# Tuning a minibinder against cold shock-like protein CspA

The target is CspA from Burkholderiales, a member of the nucleic acid-binding cold shock family. The site is a sheet of exposed aromatic side chains with charged residues around its rim.

Target sequence: MGIGIVKWFNDAKGFGFIEPEEGGEDVFAHFSAIQMDGFRTLKQGSKVTFDLVQGPKGKLAQNIQLLEPRPPRAERSPRPPSASEPGTAAYAE

Starting 86-residue minibinder: SSESEKVVDELVKEVLEELEDVIDDLVDVLKDIKKKNGDKAAEKKIKTVADVIVEDAAEELGITNDKAIKKAKKIVTKEIKERVNS

Folding the sequences together gives this model.
């Protein structure tokens, strides 16, 4: 299991790269290897854990999980519907 | 006659169009790998990226011709490598 920082990830194309904190080659990340609920994507600068697996296409990251989630603009907390949590602060951010 | 060459051309064109949005970022990472880890590491990574992206595009287009897919992988690998080495 490795730890790295997402260099970039393109949502439309479903791939990107992770820079390992321990050093070594940057690691190719495919959306199908991301472990999360909902749409599988990564944000630049996110810290993740991953397994590096040797396969027929080379070394691929698998089991990619967010380790240190950045506060998203609007997605961090599951809140009640907008009626009770007016997004004045959320809109401002 | 080679219907496979027509399929190869279509697949390569689709992949290169899909790469337009990411090619600069992709090349930057690959150049960094080349500098830090050597030419062989970069070439292996280029091939890995091409293999995955071509297979994704082939699946999206419904292309199942293995010969055409393998040839498209080689072409896309060369195209990315040329950008990395320029």
């Amino acid at each position: 299991m490795g730890i790295g920082i997402v260099k970039w990830f393109n949502d439309a194309k479903g791939f990107g790269f992770i820079e390992p904190e321990e050093g070594g080659e940057d690691v190719f990340a495919h959306f199908s290897a991301i472990q999360m609920d909902g749409f599988r994507t990564l944000k630049q600068g996110s810290k993740v854990t991953f397994d590096l697996v040797q396969g027929p296409k080379g070394k691929l990251a698998q089991n990619i999980q967010l380790l240190e989630p950045r506060p998203p603009r609007a997605e961090r907390s599951p809140r009640p519907p907008s009626a009770s949590e007016p997004g004045t602060a959320a809109y401002a951010e | 006659s080679s219907e496979s060459e027509k399929v190869v051309d279509e697949l390569v064109k689709e992949v290169l169009e899909e790469l337009e949005d990411v090619i600069d970022d992709l090349v930057d990472v690959l150049k960094d790998i080349k500098k830090k880890n050597g030419d062989k590491a970069a070439e292996k990574k280029i091939k890995t990226v091409a293999d995955v992206i071509v297979e994704d595009a082939a699946e999206e287009l419904g292309i199942t011709n293995d010969k055409a897919i393998k040839k498209a992988k080689k072409i896309v690998t060369k195209e990315i490598k040329e950008r990395v080495n320029s």

Binder helices 1 and 2 lie across target W8, F15, F17, F28 and H30. All structures and binding changes here are computed predictions, not observations. Each mutant is built on and compared with the working design, the best so far.

## 1. N37D/D56Y

If the binder is changed by N37D/D56Y, it is predicted to bind far less strongly. N37 on helix 1 originally touches target E25, while D56 on helix 2 hydrogen-bonds to target H30. The mutant cannot be placed reliably, so repulsion between D37 and target E25 is only a guess.

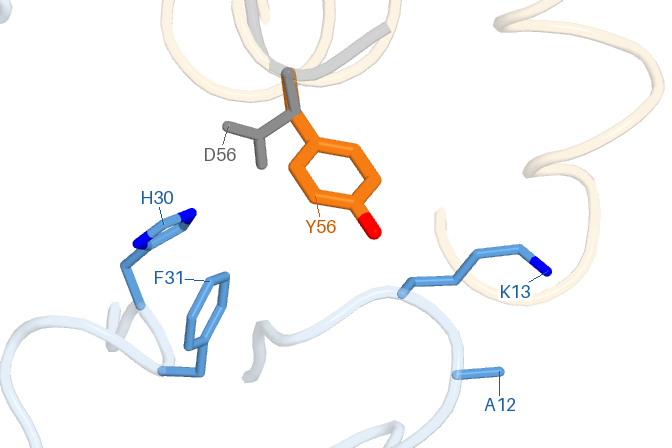
D56Y overlaid on the earlier pose, old side chain gray and new orange, with target A12, K13, H30 and F31 in blue. Dashes in these pictures mark polar contacts in a single prediction; the text follows the consensus of the predictions, so the two can differ.

## 2. V29H/T48M

With V29H/T48M, the modelled hold loosens sharply. H29 keeps valine's contacts with target W8 and F17 and hydrogen-bonds to target D26, but binder neighbours D25 and I33 lose packing. M48 trades a backbone hydrogen bond for contact with target F28 and G58. The bulkier, polar histidine may unsettle helix 1.

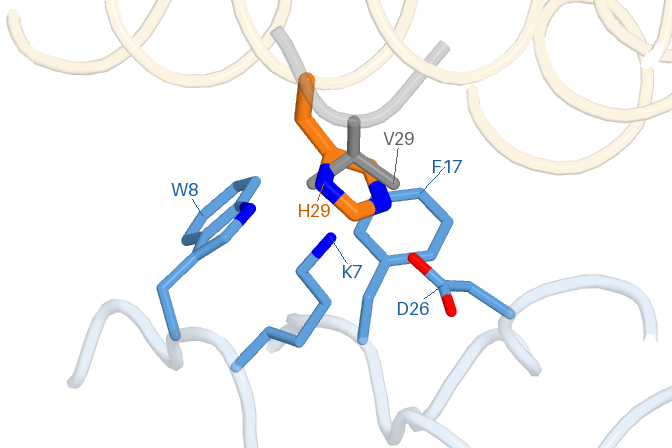
V29H beside target K7, W8, F17 and D26.

## 3. L11R/A41Q/V49A

L11R/A41Q/V49A severely compromises predicted affinity. Beforehand, L11 has no stable target contact, A41 touches target E25, and V49 rests on target F17 and F28. No dependable complex emerges to show which change matters.

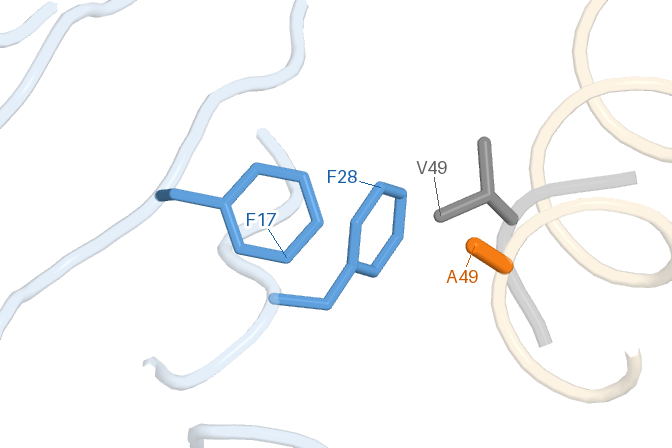
V49A overlaid on the earlier pose, near target F17 and F28.

## 4. A41H/K45N/T48F

Once A41H/K45N/T48F is made, the computed interaction is roughly preserved, and the working design stays. F48 spreads over target F28 and K57 through L60, and H41 hydrogen-bonds to target E25. However, binder positions 45 and 55 lose salt bridges to target E25 and K57, respectively, so gains and losses may cancel.

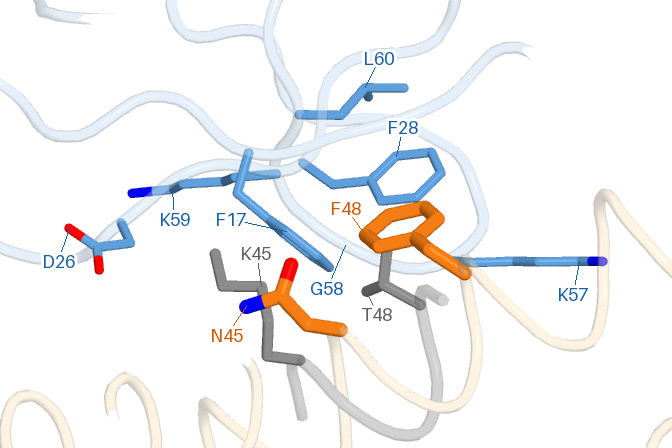
T48F/K45N with target F17, D26, F28 and K57 through L60.

## 5. V29F/D51E

Given V29F/D51E, the binder is expected to bind much more weakly. V29 normally fits against target W8 and F17, and D51 against target K57. The mutant's placement is uncertain, but phenylalanine may be too large beside those rings.

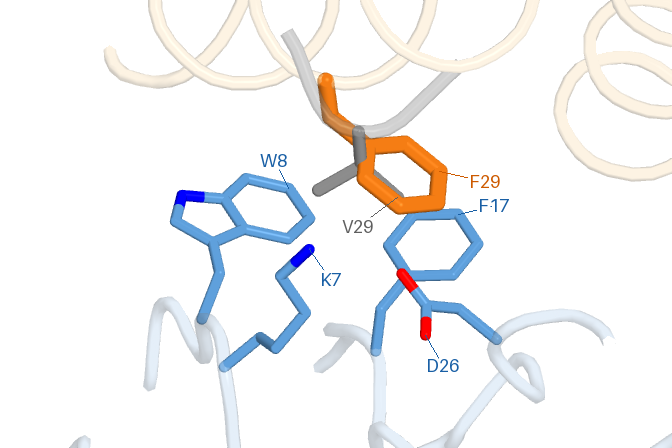
V29F near target K7, W8, F17 and D26.

## 6. K6R/L26A/V29A

With K6R/L26A/V29A, the predicted hold loosens greatly. K6 lies outside the interface, whereas L26 and V29 both cover target W8 and F17. Shortening both plausibly removes too much nonpolar surface, though there is no trustworthy pose to check.

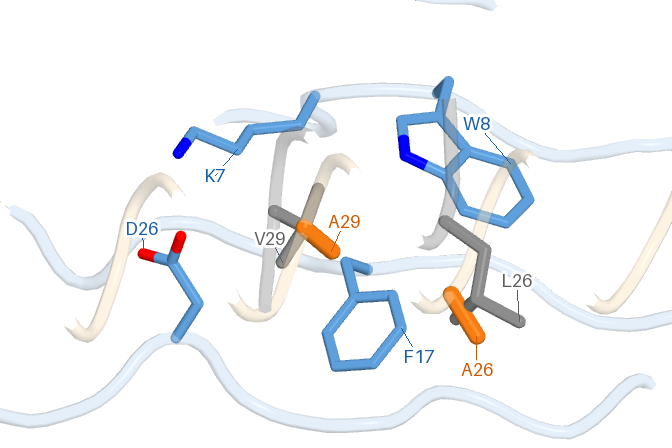
L26A/V29A overlaid on the earlier pose, near target W8 and F17.

## 7. I33Y/I53F

I33Y/I53F badly compromises modelled affinity. I33 sits against target D26 and I53 against target F15. Bulky rings could crowd either spot, but the mutant gives no clear binding geometry.

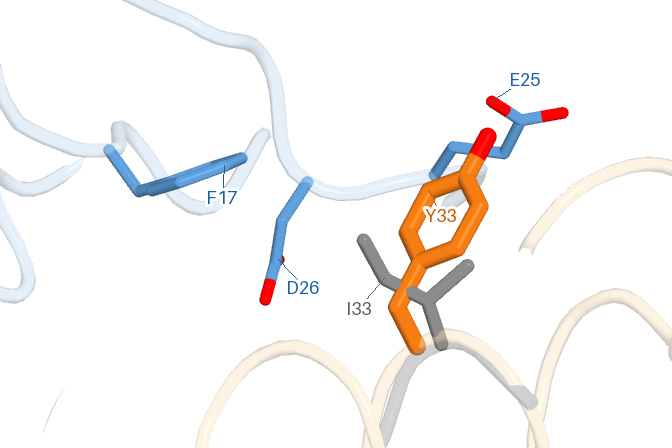
I33Y overlaid on the earlier pose, near target F17, E25 and D26.

## 8. K44S/T48M

Once K44S/T48M is made, the predicted interaction is strengthened, and this becomes the working design. K44 has no steady partner, but S44 takes over T48's hydrogen bond to the target K57 backbone. Flexible, nonpolar M48 lies against target F28, K57, G58 and L60.

The pair seems to add packing without sacrificing the hydrogen bond. Since mutant 2 also contains T48M, V29H looks the likelier problem there.

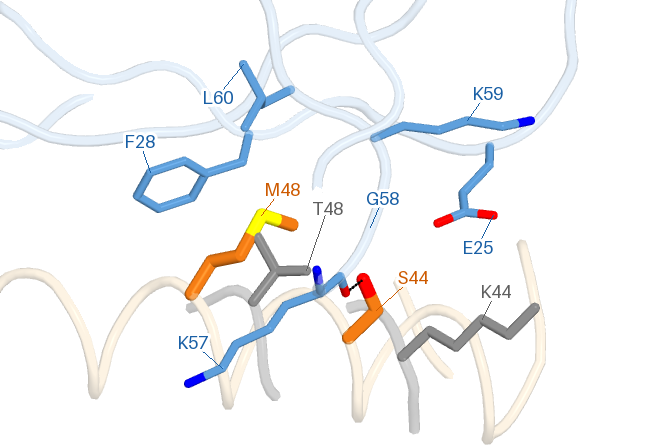
K44S/T48M with target F28 and K57 through L60.

## 9. N37E/D51A

If the binder takes N37E/D51A, it is predicted to bind less strongly. E37 loses asparagine's hydrogen bond to the target G24 backbone and puts negative charge beside target E25 and D26. A51 gives up a salt bridge to target K57. Either could explain the drop.

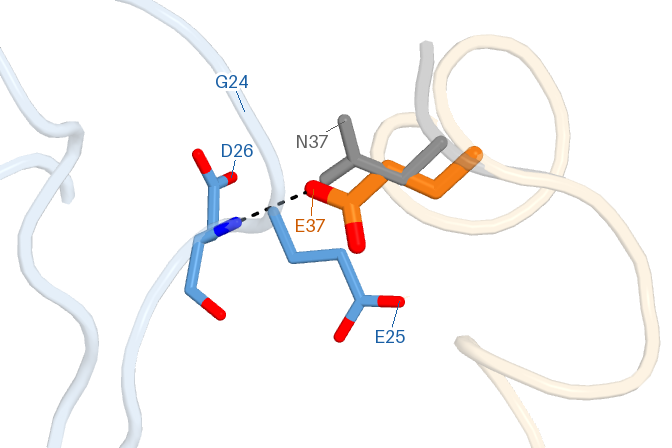
N37E beside target G24, E25 and D26.

## 10. V49A/E59Y

With V49A/E59Y, the modelled hold tightens, and both changes carry forward. Position 49 touches target F15 before and after, while position 59 has no stable target contact either way. Elsewhere, L19 and D56 gain contacts with target K13, the latter a salt bridge, and V52 reaches target F15. Alanine may let the helices settle differently, but its effect is not isolated.

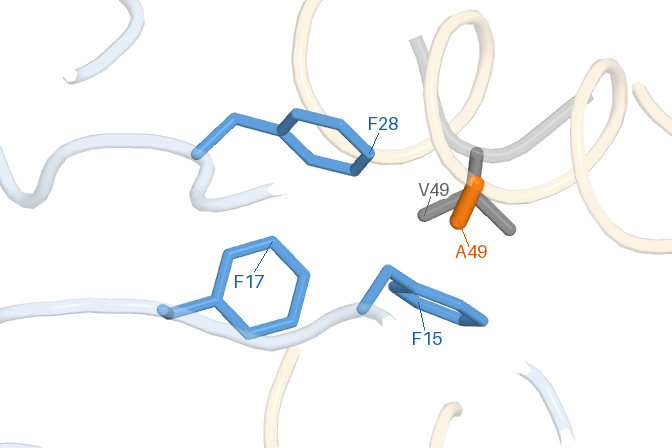
V49A with target F15, F17 and F28.

## 11. V29H/D56E

V29H/D56E heavily compromises computed affinity. H29 keeps contact with target W8 but loses target F17, and E56 only grazes target K13 where aspartate forms a salt bridge. Keeping the charge apparently does not guarantee the geometry.

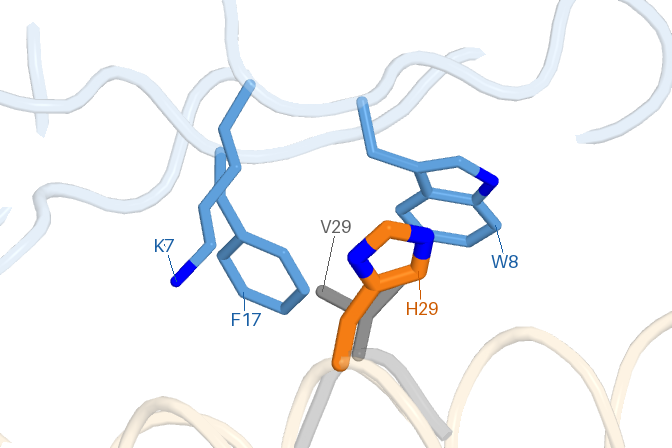
V29H with target K7, W8 and F17.

## 12. L26V/V52P

Once L26V/V52P is made, the predicted interaction is severely undermined. L26 ordinarily spans target W8, F15 and F17, and V52 spans target F15, F28 and H30. No reliable pose results. Proline, lacking a backbone NH, probably distorts helix 2.

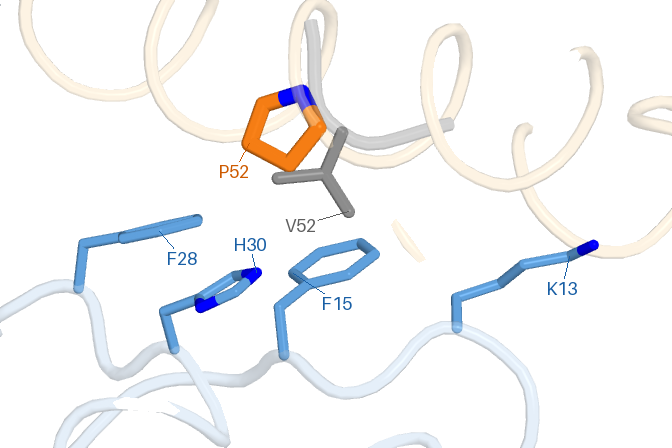
V52P overlaid on the earlier pose, near target F15, F28 and H30.

## 13. D25E/K36R/K45L

Given D25E/K36R/K45L, the binder is expected to bind more strongly, making this the working design. The longer binder E25 adds a hydrogen bond to target W8, and R36 retains salt bridges to target E19 and D26.

L45 gives up lysine's salt bridge to target E25 and its backbone hydrogen bond, but extends its packing from target F17 to target D26, V27 and F28. Leucine may suit this aromatic patch, though the three changes share the credit.

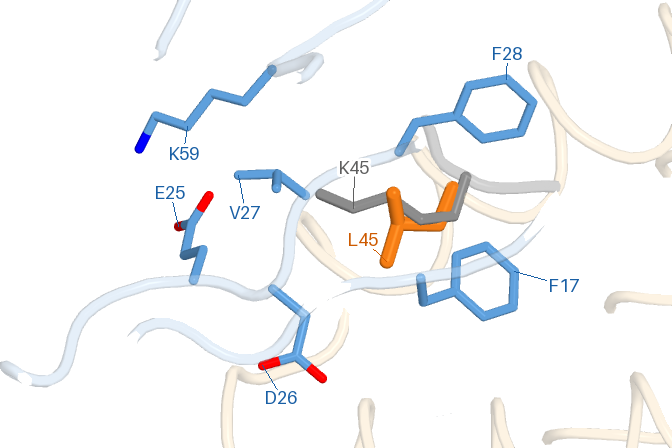
K45L among target F17, E25, D26, V27 and F28.

## 14. V29H/I53A/D56E

With V29H/I53A/D56E, the predicted hold loosens drastically. H29 still touches target W8 and F17, but A53 loses target F15, and both E56 and L19 let go of target K13. The visible damage clusters at that end of the site, although histidine may contribute.

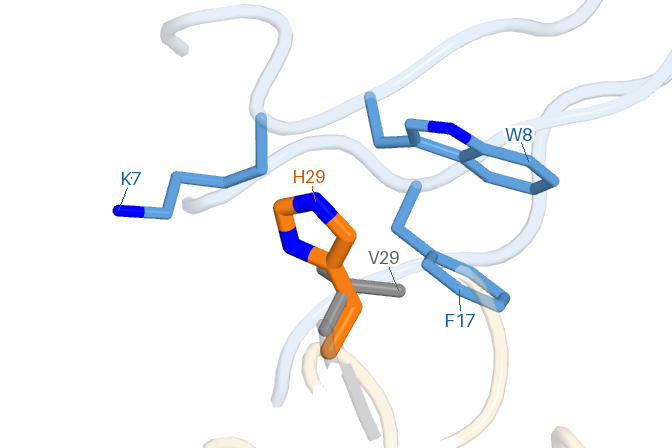
V29H near target K7, W8 and F17.

## 15. A41Q/V52A/I53A

A41Q/V52A/I53A compromises modelled affinity. Q41 adds a hydrogen bond to the target D26 backbone. However, A52 loses target F28 and H30 while picking up target Y91, and A53 scarcely reaches target F15. The thinner packing probably outweighs the new bond.

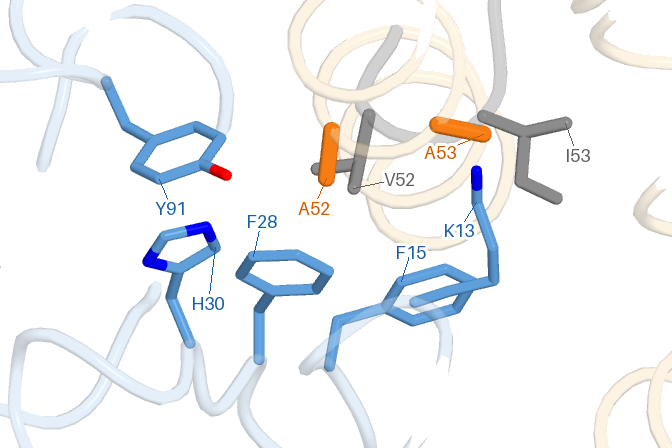
V52A/I53A with target K13, F15, F28, H30 and Y91.

## 16. L11R/V52A

Once L11R/V52A is made, the computed interaction is undermined. Position 11 stays off the target, while A52 keeps target F15 but again loses target F28 and H30. That points to valine's branched side chain, although R11 could affect the binder's own fold.

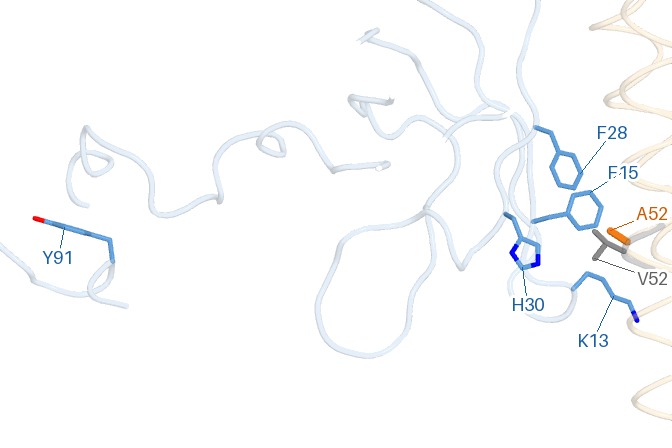
V52A near target F15, F28 and H30.

## 17. L26A/L61K

If the binder takes L26A/L61K, it is predicted to bind about as strongly, so the working design stays. A26 keeps target W8 but loses target F15 and F17, and position 61 remains outside the interface. New contacts, including a salt bridge from binder E60 to target K13, may compensate.

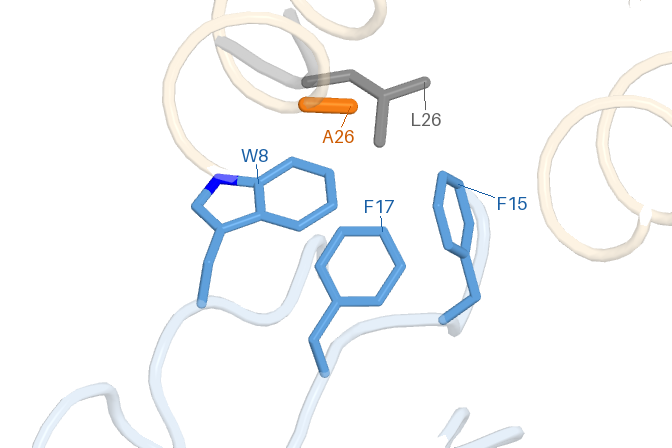
L26A with target W8, F15 and F17.

## What this target wants

The best design is mutant 13, which carries D25E/K36R/K44S/K45L/T48M/V49A/E59Y. It is predicted to bind far better than the start, with a confidently modelled interface.

Final sequence: SSESEKVVDELVKEVLEELEDVIDELVDVLKDIKKRNGDKAAESLIKMAADVIVEDAAYELGITNDKAIKKAKKIVTKEIKERVNS

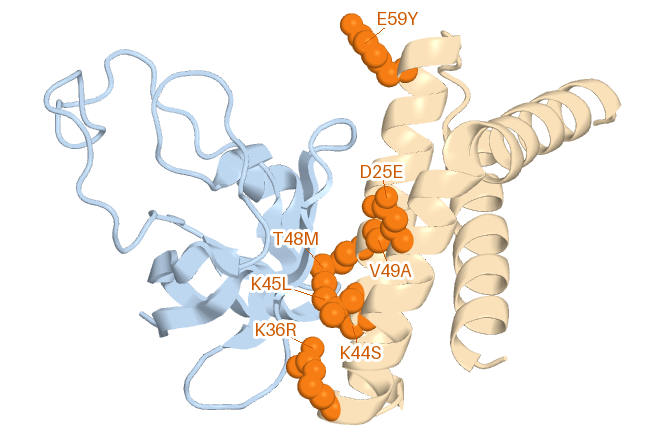
The final complex, target pale blue and binder pale orange, with side chains that differ from the start as orange spheres.

The predictions favor medium-sized nonpolar side chains over the target's aromatic face: V29 on target W8 and F17, L45 and M48 around target F28, and V52 and I53 on target F15. L26 adds coverage, though alanine is tolerated there in one combination, and a small residue suffices at binder position 49.

At the rim, they favor matched polar partners. Binder E25 hydrogen-bonds to target W8, and neutral N37 and S44 to the target backbone. R36 pairs with target E19 and D26, D51 with target K57, and D56 with target K13.

They disfavor histidine, phenylalanine or alanine at binder position 29, acids at 37, alanine or proline at 52, and the replacements tried at 33, 53 and 56. Every mutant combines changes, so these single-position preferences remain inferences.